# Designing a minibinder against a Pseudomonadota regulatory protein

The target is a regulatory protein from Pseudomonadota, or possibly one domain of it: MRYSPEALMAFVETVSCGSFSAAARRLRKSQSTISTAIAHLEADLGFSLFDRSSRQPVLTEEGKRVLSYVQAILSASDRLDEVALTLSGETEARLTFVLSDTLHPDSLEELMVAV

The starting design is a 70-residue minibinder: GPHERFFRFEIRLGKNRITAEITLRRKGDDGEFEIERRMRRDIPVKDTSLADRLRLGFRILPELYREMIQ

Computed backbone of the complex, before any changes:
């Protein structure tokens, strides 16, 4: 694969956290490691993913366009891991459910306790 | 609405690991669902019954959801 999985994760986590430092803490890496990984990804893609003119990283239009594709790559990688754990006999049970509307966290917690 | 969204929640219970995952998915203009956000937590476990692992997974999901929607 042409893109580093670590760089893809750094990109997605930075979007999710809204800052390089918060993403670094979540990934248990240094901020410089996160920033460098993202810079390398931008070089490989040929355009910037974040506008750095402000204190907080803001997605560029290119970054917005790319985000869903990067998330699909990471999701497919997770699906492979999931299948591997199933075939190896490591996964004993799986529960999946879908909710179509935004749910309040307190309501979700109440539902989970009732199960 | 024209950009319908949904959350997919998943708990995987392994012998040595629990995985809790939430994805927020949105229908794109082409009719395909795209992942807008994803959060995942893997928690190692040892000598834990299936029932206890399930309870732990259900305790984690609301915490992960709160973090996702902030």
């Amino acid at each position: 694969m042409r893109y580093s999985p670590e760089a893809l994760m750094a990109f997605v986590e930075t979007v999710s956290c809204g800052s390089f430092s918060a993403a670094a803490r979540r990934l248990r890496k240094s901020q410089s490691t996160i920033s460098t990984a993202i810079a390398h990804l931008e070089a490989d893609l040929g355009f910037s993913l974040f506008d750095r003119s402000s204190r907080q990283p803001v997605l560029t239009e290119e970054g917005k366009r790319v985000l869903s594709y990067v998330q699909a790559i990471l999701s497919a990688s997770d699906r492979l891991d999931e299948v591997a754990l199933t075939l190896s006999g490591e996964t004993e049970a799986r529960l999946t459910f879908v909710l179509s509307d935004t749910l309040h966290p307190d309501s979700l917690e109440e539902l989970m306790v009732a199960v | 609405g024209p950009h319908e969204r949904f959350f997919r929640f998943e708990i995987r219970l392994g012998k040595n690991r629990i995985t809790a995952e939430i994805t927020l998915r949105r229908k794109g203009d082409d009719g395909e669902f795209e992942i807008e956000r994803r959060m995942r937590r893997d928690i190692p476990v040892k000598d834990t019954s299936l029932a206890d692992r399930l309870r732990l997974g259900f305790r984690i999901l609301p915490e992960l959801y709160r973090e996702m929607i902030q």

The site includes a target strand running from E92 to L99, the loops at either end, and neighboring helices bearing both charged and hydrophobic side chains. The starting design has no reliably predicted binding position. All structures and outcomes here come from computation, and none from experiment.

## Trial 1: P62→L and E67→Q

Q: Both replacements lie in the binder's helix, where no contacts can yet be assigned. Do they raise, lower, or preserve predicted binding?

A: They roughly preserve it. The variant also lacks a dependable placement, so contacts offer no explanation. The starting design stays.

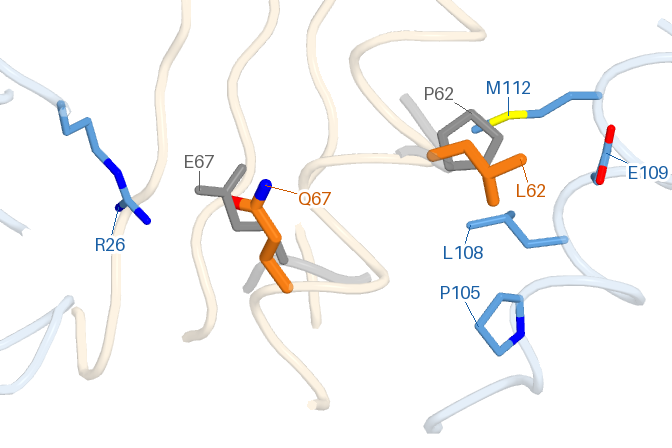
P62→L and E67→Q with target R26, E109 and M112, showing old side chains in gray, new ones in orange and target residues in blue. In every panel, a dashed line is a polar contact in that particular model; the description keeps to bonds found in a majority of the models.

## Trial 2: R12→L and M39→F

Q: Binder R12 sits in the first strand and M39 in the third, neither with assignable contacts. Does predicted binding go up, go down, or stay flat?

A: Up, and both replacements are kept. The binder now has a defined position, with L12 against target E82, T91 and R94, and F39 against target S16, C17 and R26. These nonpolar side chains may anchor two separate patches, though neither can be credited alone.

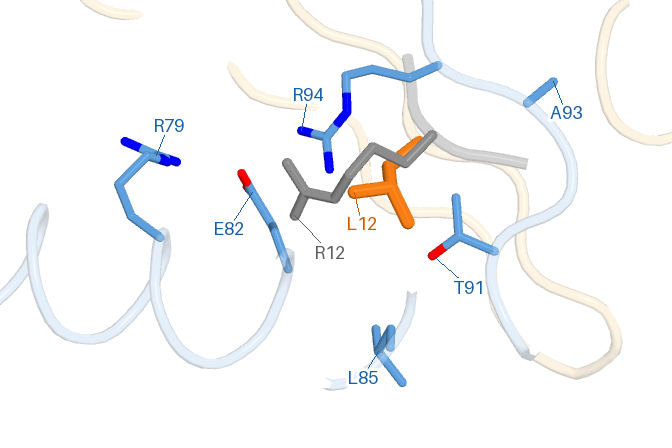
R12→L with target E82, T91 and R94.

## Trial 3: K15→T and F58→H

Q: Binder loop residue K15 hydrogen-bonds to the backbone of target G89 and E90 and lies against E92. In the binder's helix, F58 touches target L95, M112 and V115. Is this variant predicted to bind less well than the best design so far?

A: Yes, it is predicted to bind far less well, with no reliable placement. Polar histidine probably suits the hydrophobic patch poorly, and threonine lacks lysine's reach and charge.

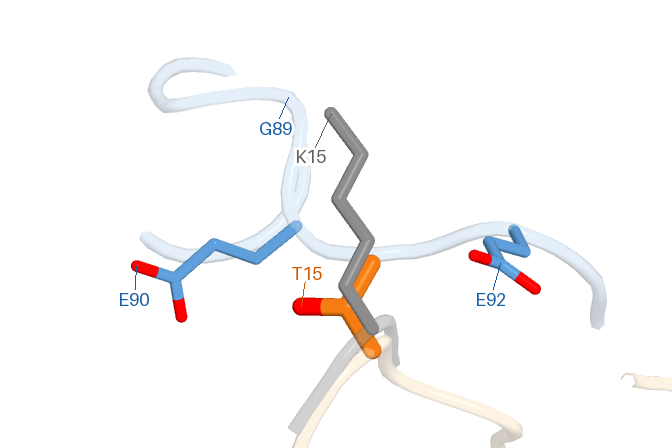
K15→T with target G89, E90 and E92.

## Trial 4: N16→L and L61→D

Q: Binder loop residue N16 hydrogen-bonds to target E90, and helix residue L61 rests on target F97. Do the replacements raise, lower, or preserve predicted binding?

A: They lower it sharply, and the binder's position becomes uncertain. Burying aspartate against an aromatic ring is likely costly, and leucine's side chain cannot hydrogen-bond.

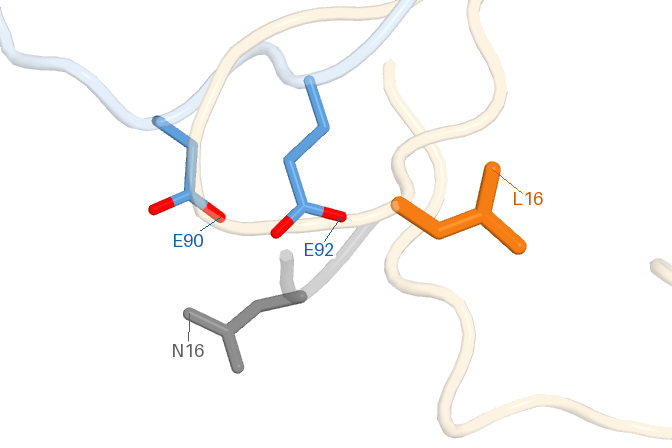
N16→L with target E90 and E92, the variant overlaid on the earlier design's pose.

## Trial 5: K15→H and R40→Q

Q: Binder K15 contacts target G89, E90 and E92, while third-strand R40 forms salt bridges with target D78 and E82. Is predicted binding up, down, or flat?

A: Far down, with no trustworthy arrangement of the complex. Both replacements remove positive charge beside acidic target residues, which may explain the drop.

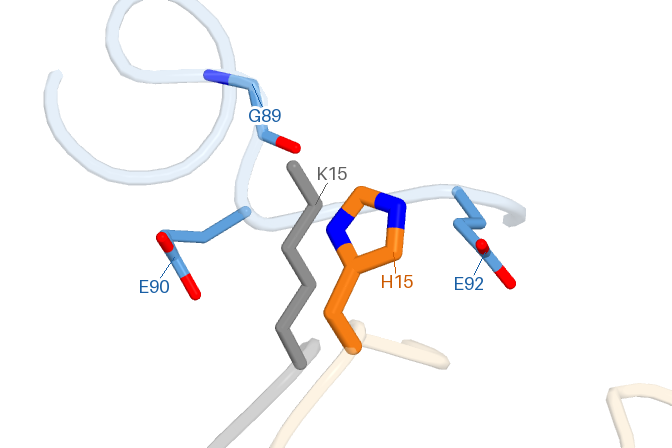
K15→H with target G89, E90 and E92.

## Trial 6: K15→R and L64→V

Q: Binder K15 lies against target E90 and E92, and helix residue L64 only grazes target R26. Is this variant expected to bind less well?

A: Yes, its predicted binding is weaker, and its placement is unresolved. Arginine keeps the charge, so lysine's shape may matter. Alternatively, valine may unsettle the binder's helix, since side chains branched close to the backbone suit helices poorly.

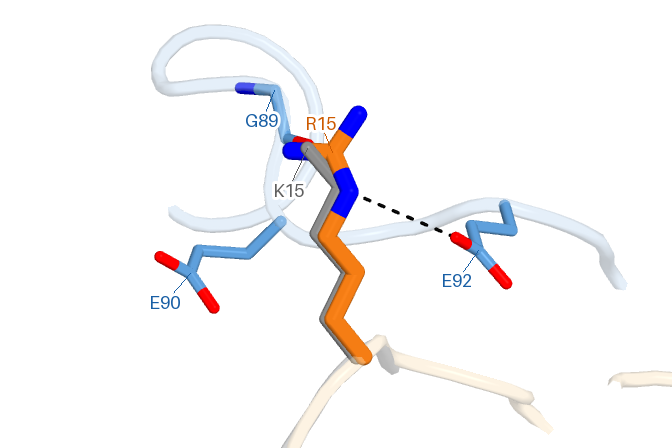
K15→R with target G89, E90 and E92.

## Trial 7: F7→Y and F9→H

Q: In the binder's first strand, F7 pairs backbones with target L99 and touches D101. Binder F9 pairs with target F97 and nestles among F97, L99 and L108. Is predicted binding raised, lowered, or preserved?

A: Lowered, and no dependable contacts remain to inspect. Both replacements add polarity, which seems especially unsuitable in the hydrophobic surroundings of binder position 9.

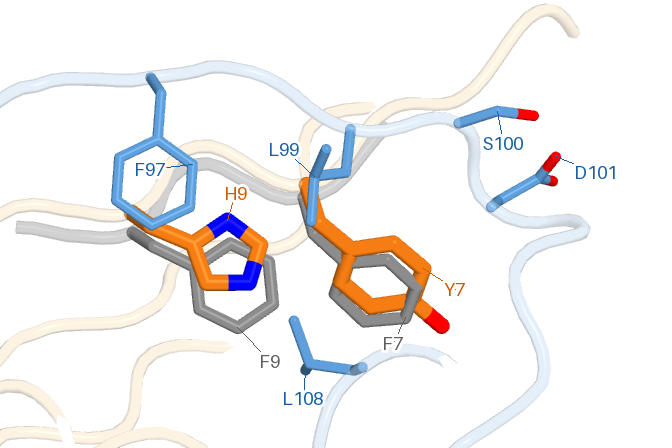
F7→Y and F9→H with target F97, L99, D101 and L108.

## Trial 8: R37→I and R40→H

Q: On the binder's third strand, R37 hydrogen-bonds to the backbone of target S16, and R40 pairs with the charges of target D78 and E82. Up, down, or flat for predicted binding?

A: Steeply down, without a settled position. Both variants that replace binder R40 fare badly, suggesting that its salt bridges matter, although each carries a second replacement.

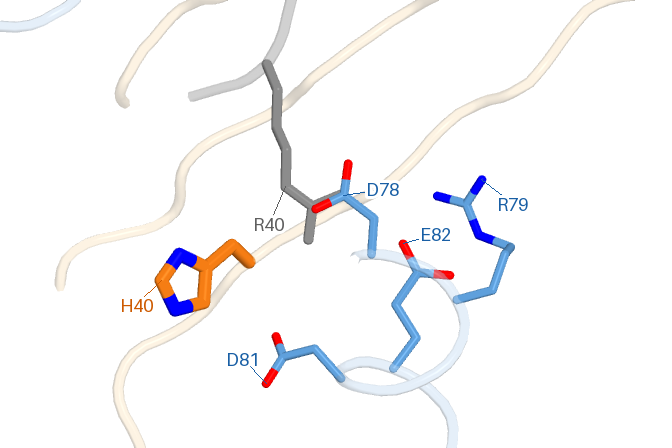
R40→H with target D78, R79 and E82, the variant overlaid on the earlier design's pose.

## Trial 9: F6→P and K15→D

Q: Binder F6, in the first strand, touches target V98, while binder K15 meets target G89, E90 and E92. Would one anticipate a drop in predicted binding?

A: Yes, predicted binding is far weaker, and the binder cannot be placed reliably. Proline may distort the strand, and aspartate may repel the target's two glutamates.

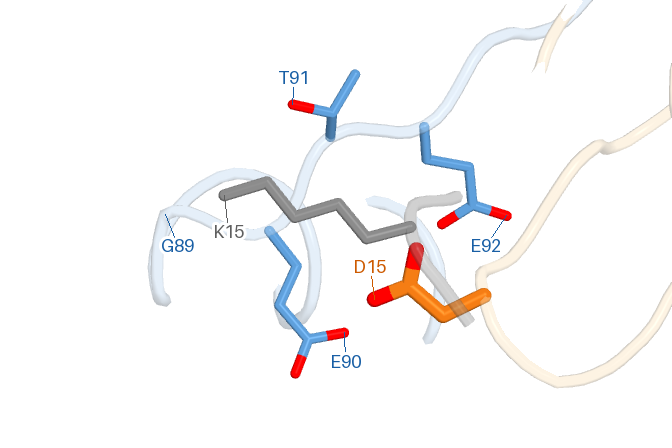
K15→D with target G89, E90, T91 and E92.

## Trial 10: R5→K and I11→L

Q: In the binder's first strand, R5 makes a salt bridge with target D101, and I11 pairs backbones with target L95. Do the replacements raise, lower, or preserve predicted binding?

A: They raise it, and both carry forward. Binder L11 keeps the backbone pairing and now also presses against target L95, while binder K5 merely brushes target S100. Binder R17 gains a backbone hydrogen bond to target E90, and binder E10 loses its bond to target T96. Closer hydrophobic packing may outweigh the lost salt bridge, but the two effects are not separated.

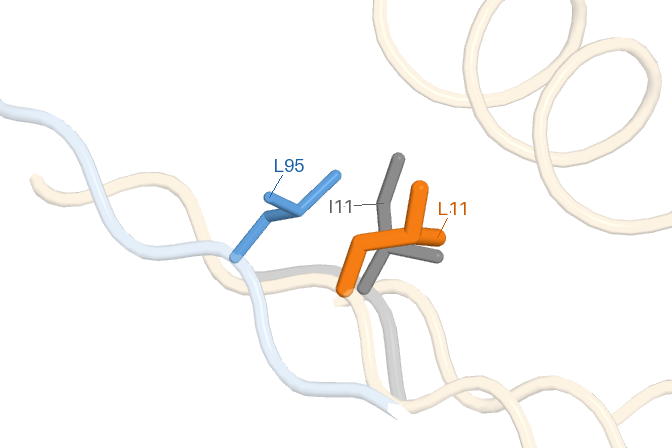
I11→L with target L95.

## Trial 11: R41→E

Q: Binder R41, in the third strand, sits close to target R26. Does predicted binding go up, go down, or stay flat?

A: Far up, giving a new best design so far. Binder E41 forms a salt bridge with target R26, so the gain likely comes from turning repulsion into attraction. Like-charge encounters also disappear between binder E21 and target E82, and between binder R25 and target R79.

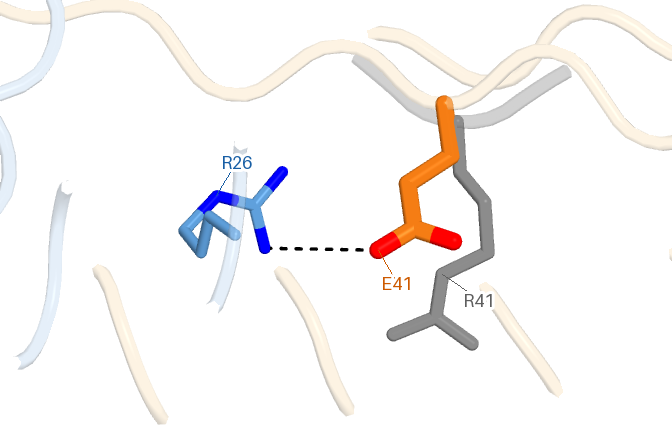
R41→E with target R26.

## Trial 12: F9→H

Q: Binder F9 still touches target F97, L99 and L108. Is histidine here, on its own, expected to weaken binding?

A: Yes, the variant is predicted to bind less well. Binder H9 retains the backbone pairing and its contacts with target F97 and L99, but loses L108. The smaller, more polar ring probably fills this hydrophobic patch less well, consistent with trial 7.

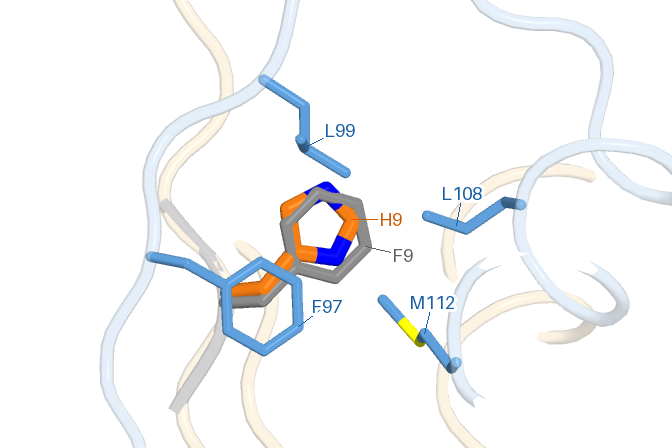
F9→H with target F97, L99, L108 and M112.

## Trial 13: R38→M and E67→A

Q: The binder's third-strand R38 hydrogen-bonds to target S16 and Q71, touches L74 and forms a salt bridge with D78. Binder E67 pairs with target R26. Is predicted binding raised, lowered, or preserved?

A: Greatly lowered, leaving the binder's position in doubt. Neither new side chain can form a salt bridge, and either loss could be responsible.

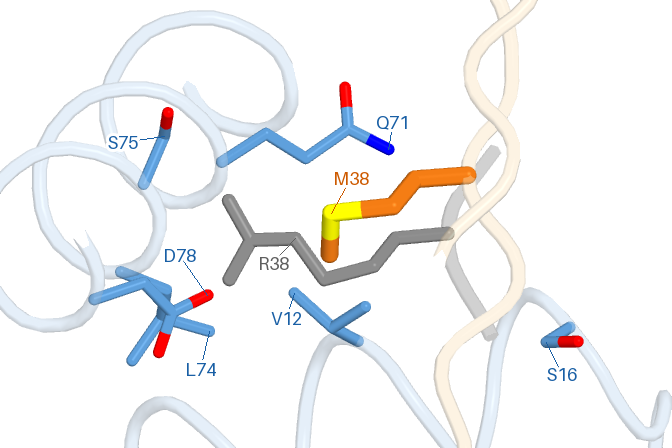
R38→M with target S16, Q71, L74 and D78.

## Trial 14: L12→F and N16→S

Q: Binder L12 lies against target E82 and R94, and binder N16 touches and hydrogen-bonds to target E90. Is predicted binding up, down, or flat?

A: About flat, so neither replacement is kept. Binder F12 touches the same residues, and binder S16 retains the hydrogen bonding. Each substitute apparently does much the same job as its predecessor.

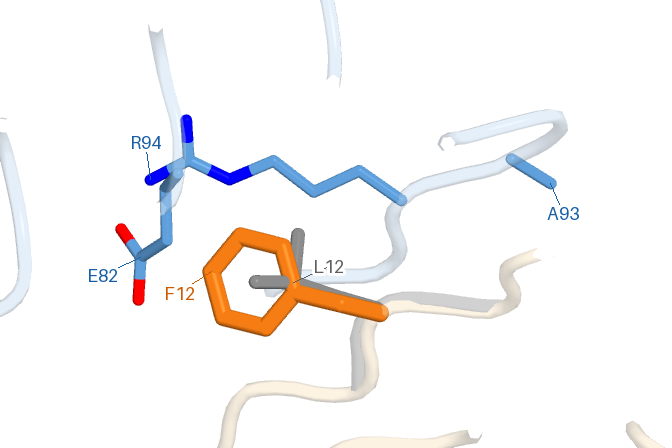
L12→F with target E82, A93 and R94.

## Trial 15: T19→I and R37→K

Q: Binder T19, in the second strand, has no consistent target contact. Binder R37 touches target S16 and hydrogen-bonds to its backbone. Is this variant expected to bind less well than the best design so far?

A: No, it is predicted to bind better, and both replacements are kept. Binder I19 lightly touches target L85, while binder K37 stays against target S16 without the hydrogen bond. Isoleucine may favor the strand's shape, but the contacts, including mixed gains and losses elsewhere, do not clearly explain the result.

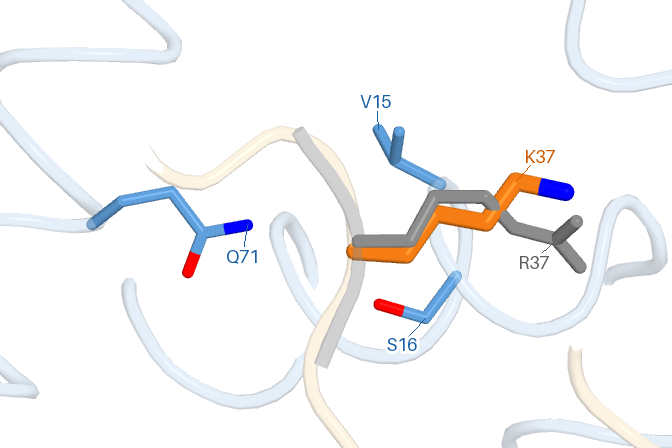
R37→K with target V15, S16 and Q71.

## Trial 16: L13→Y and R66→G

Q: The binder's first-strand L13 pairs backbones with target E92 and A93. Its helix residue R66 touches target P105 and forms salt bridges with D106 and E109. Do the replacements raise, lower, or preserve predicted binding?

A: They lower it. Binder Y13 keeps leucine's contacts, but G66 loses the salt bridges and scarcely reaches target P105. Binder K5 and K15 also lose hydrogen bonds. The missing charge and a more flexible helix are plausible causes, though tyrosine's bulk may contribute.

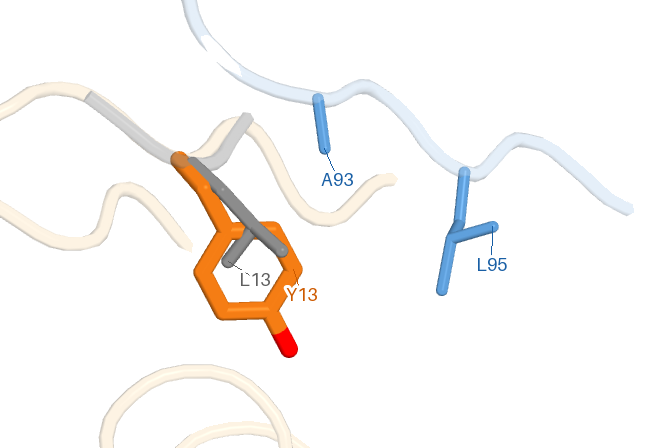
L13→Y with target A93 and L95.

## What the predictions favor

The best design overall comes from trial 15 and carries R5→K, I11→L, R12→L, T19→I, R37→K, M39→F and R41→E. Its interface is confidently modelled, and it is predicted to bind far better than the start.

Final sequence: GPHEKFFRFELLLGKNRIIAEITLRRKGDDGEFEIEKRFREDIPVKDTSLADRLRLGFRILPELYREMIQ

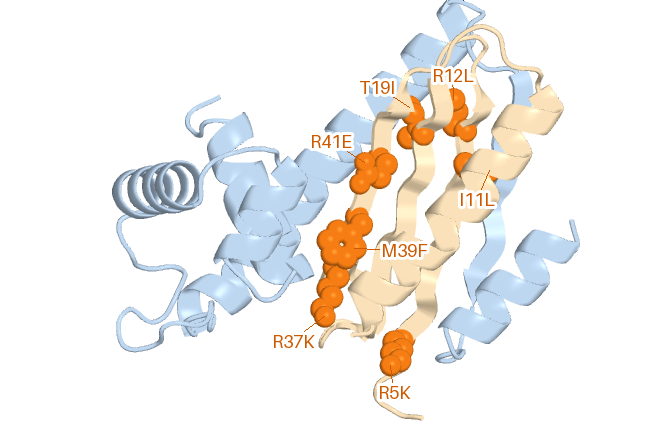
The final complex, with the target in pale blue, the binder in pale orange and side chains that differ from the start as orange spheres.

The predictions favor a binder strand that pairs with the target's strand through the backbones of binder positions 7, 9, 11 and 13. Hydrophobic side chains support this pairing: binder F9, L11, F58 and L61 cover the patch formed by target L95, F97, L99, L108 and M112. Leucine or phenylalanine appears to suit binder position 12, and binder F39 covers a separate patch around target C17.

Around this core, they favor complementary charges. Binder R38 and R40 face the acidic patch of target D78 and E82, binder R66 meets target D106 and E109, and binder E41 and E67 meet target R26. In the binder's loop near target E90, they favor lysine at 15 and a small hydrogen-bonding side chain at 16.

The clearest things to avoid are a positive charge at binder position 41 and histidine at position 9, since single replacements isolate those predicted effects. Paired replacements argue more tentatively against polar residues on the helix's hydrophobic face, proline in the pairing strand, and the loss of binder K15, R38, R40 or R66.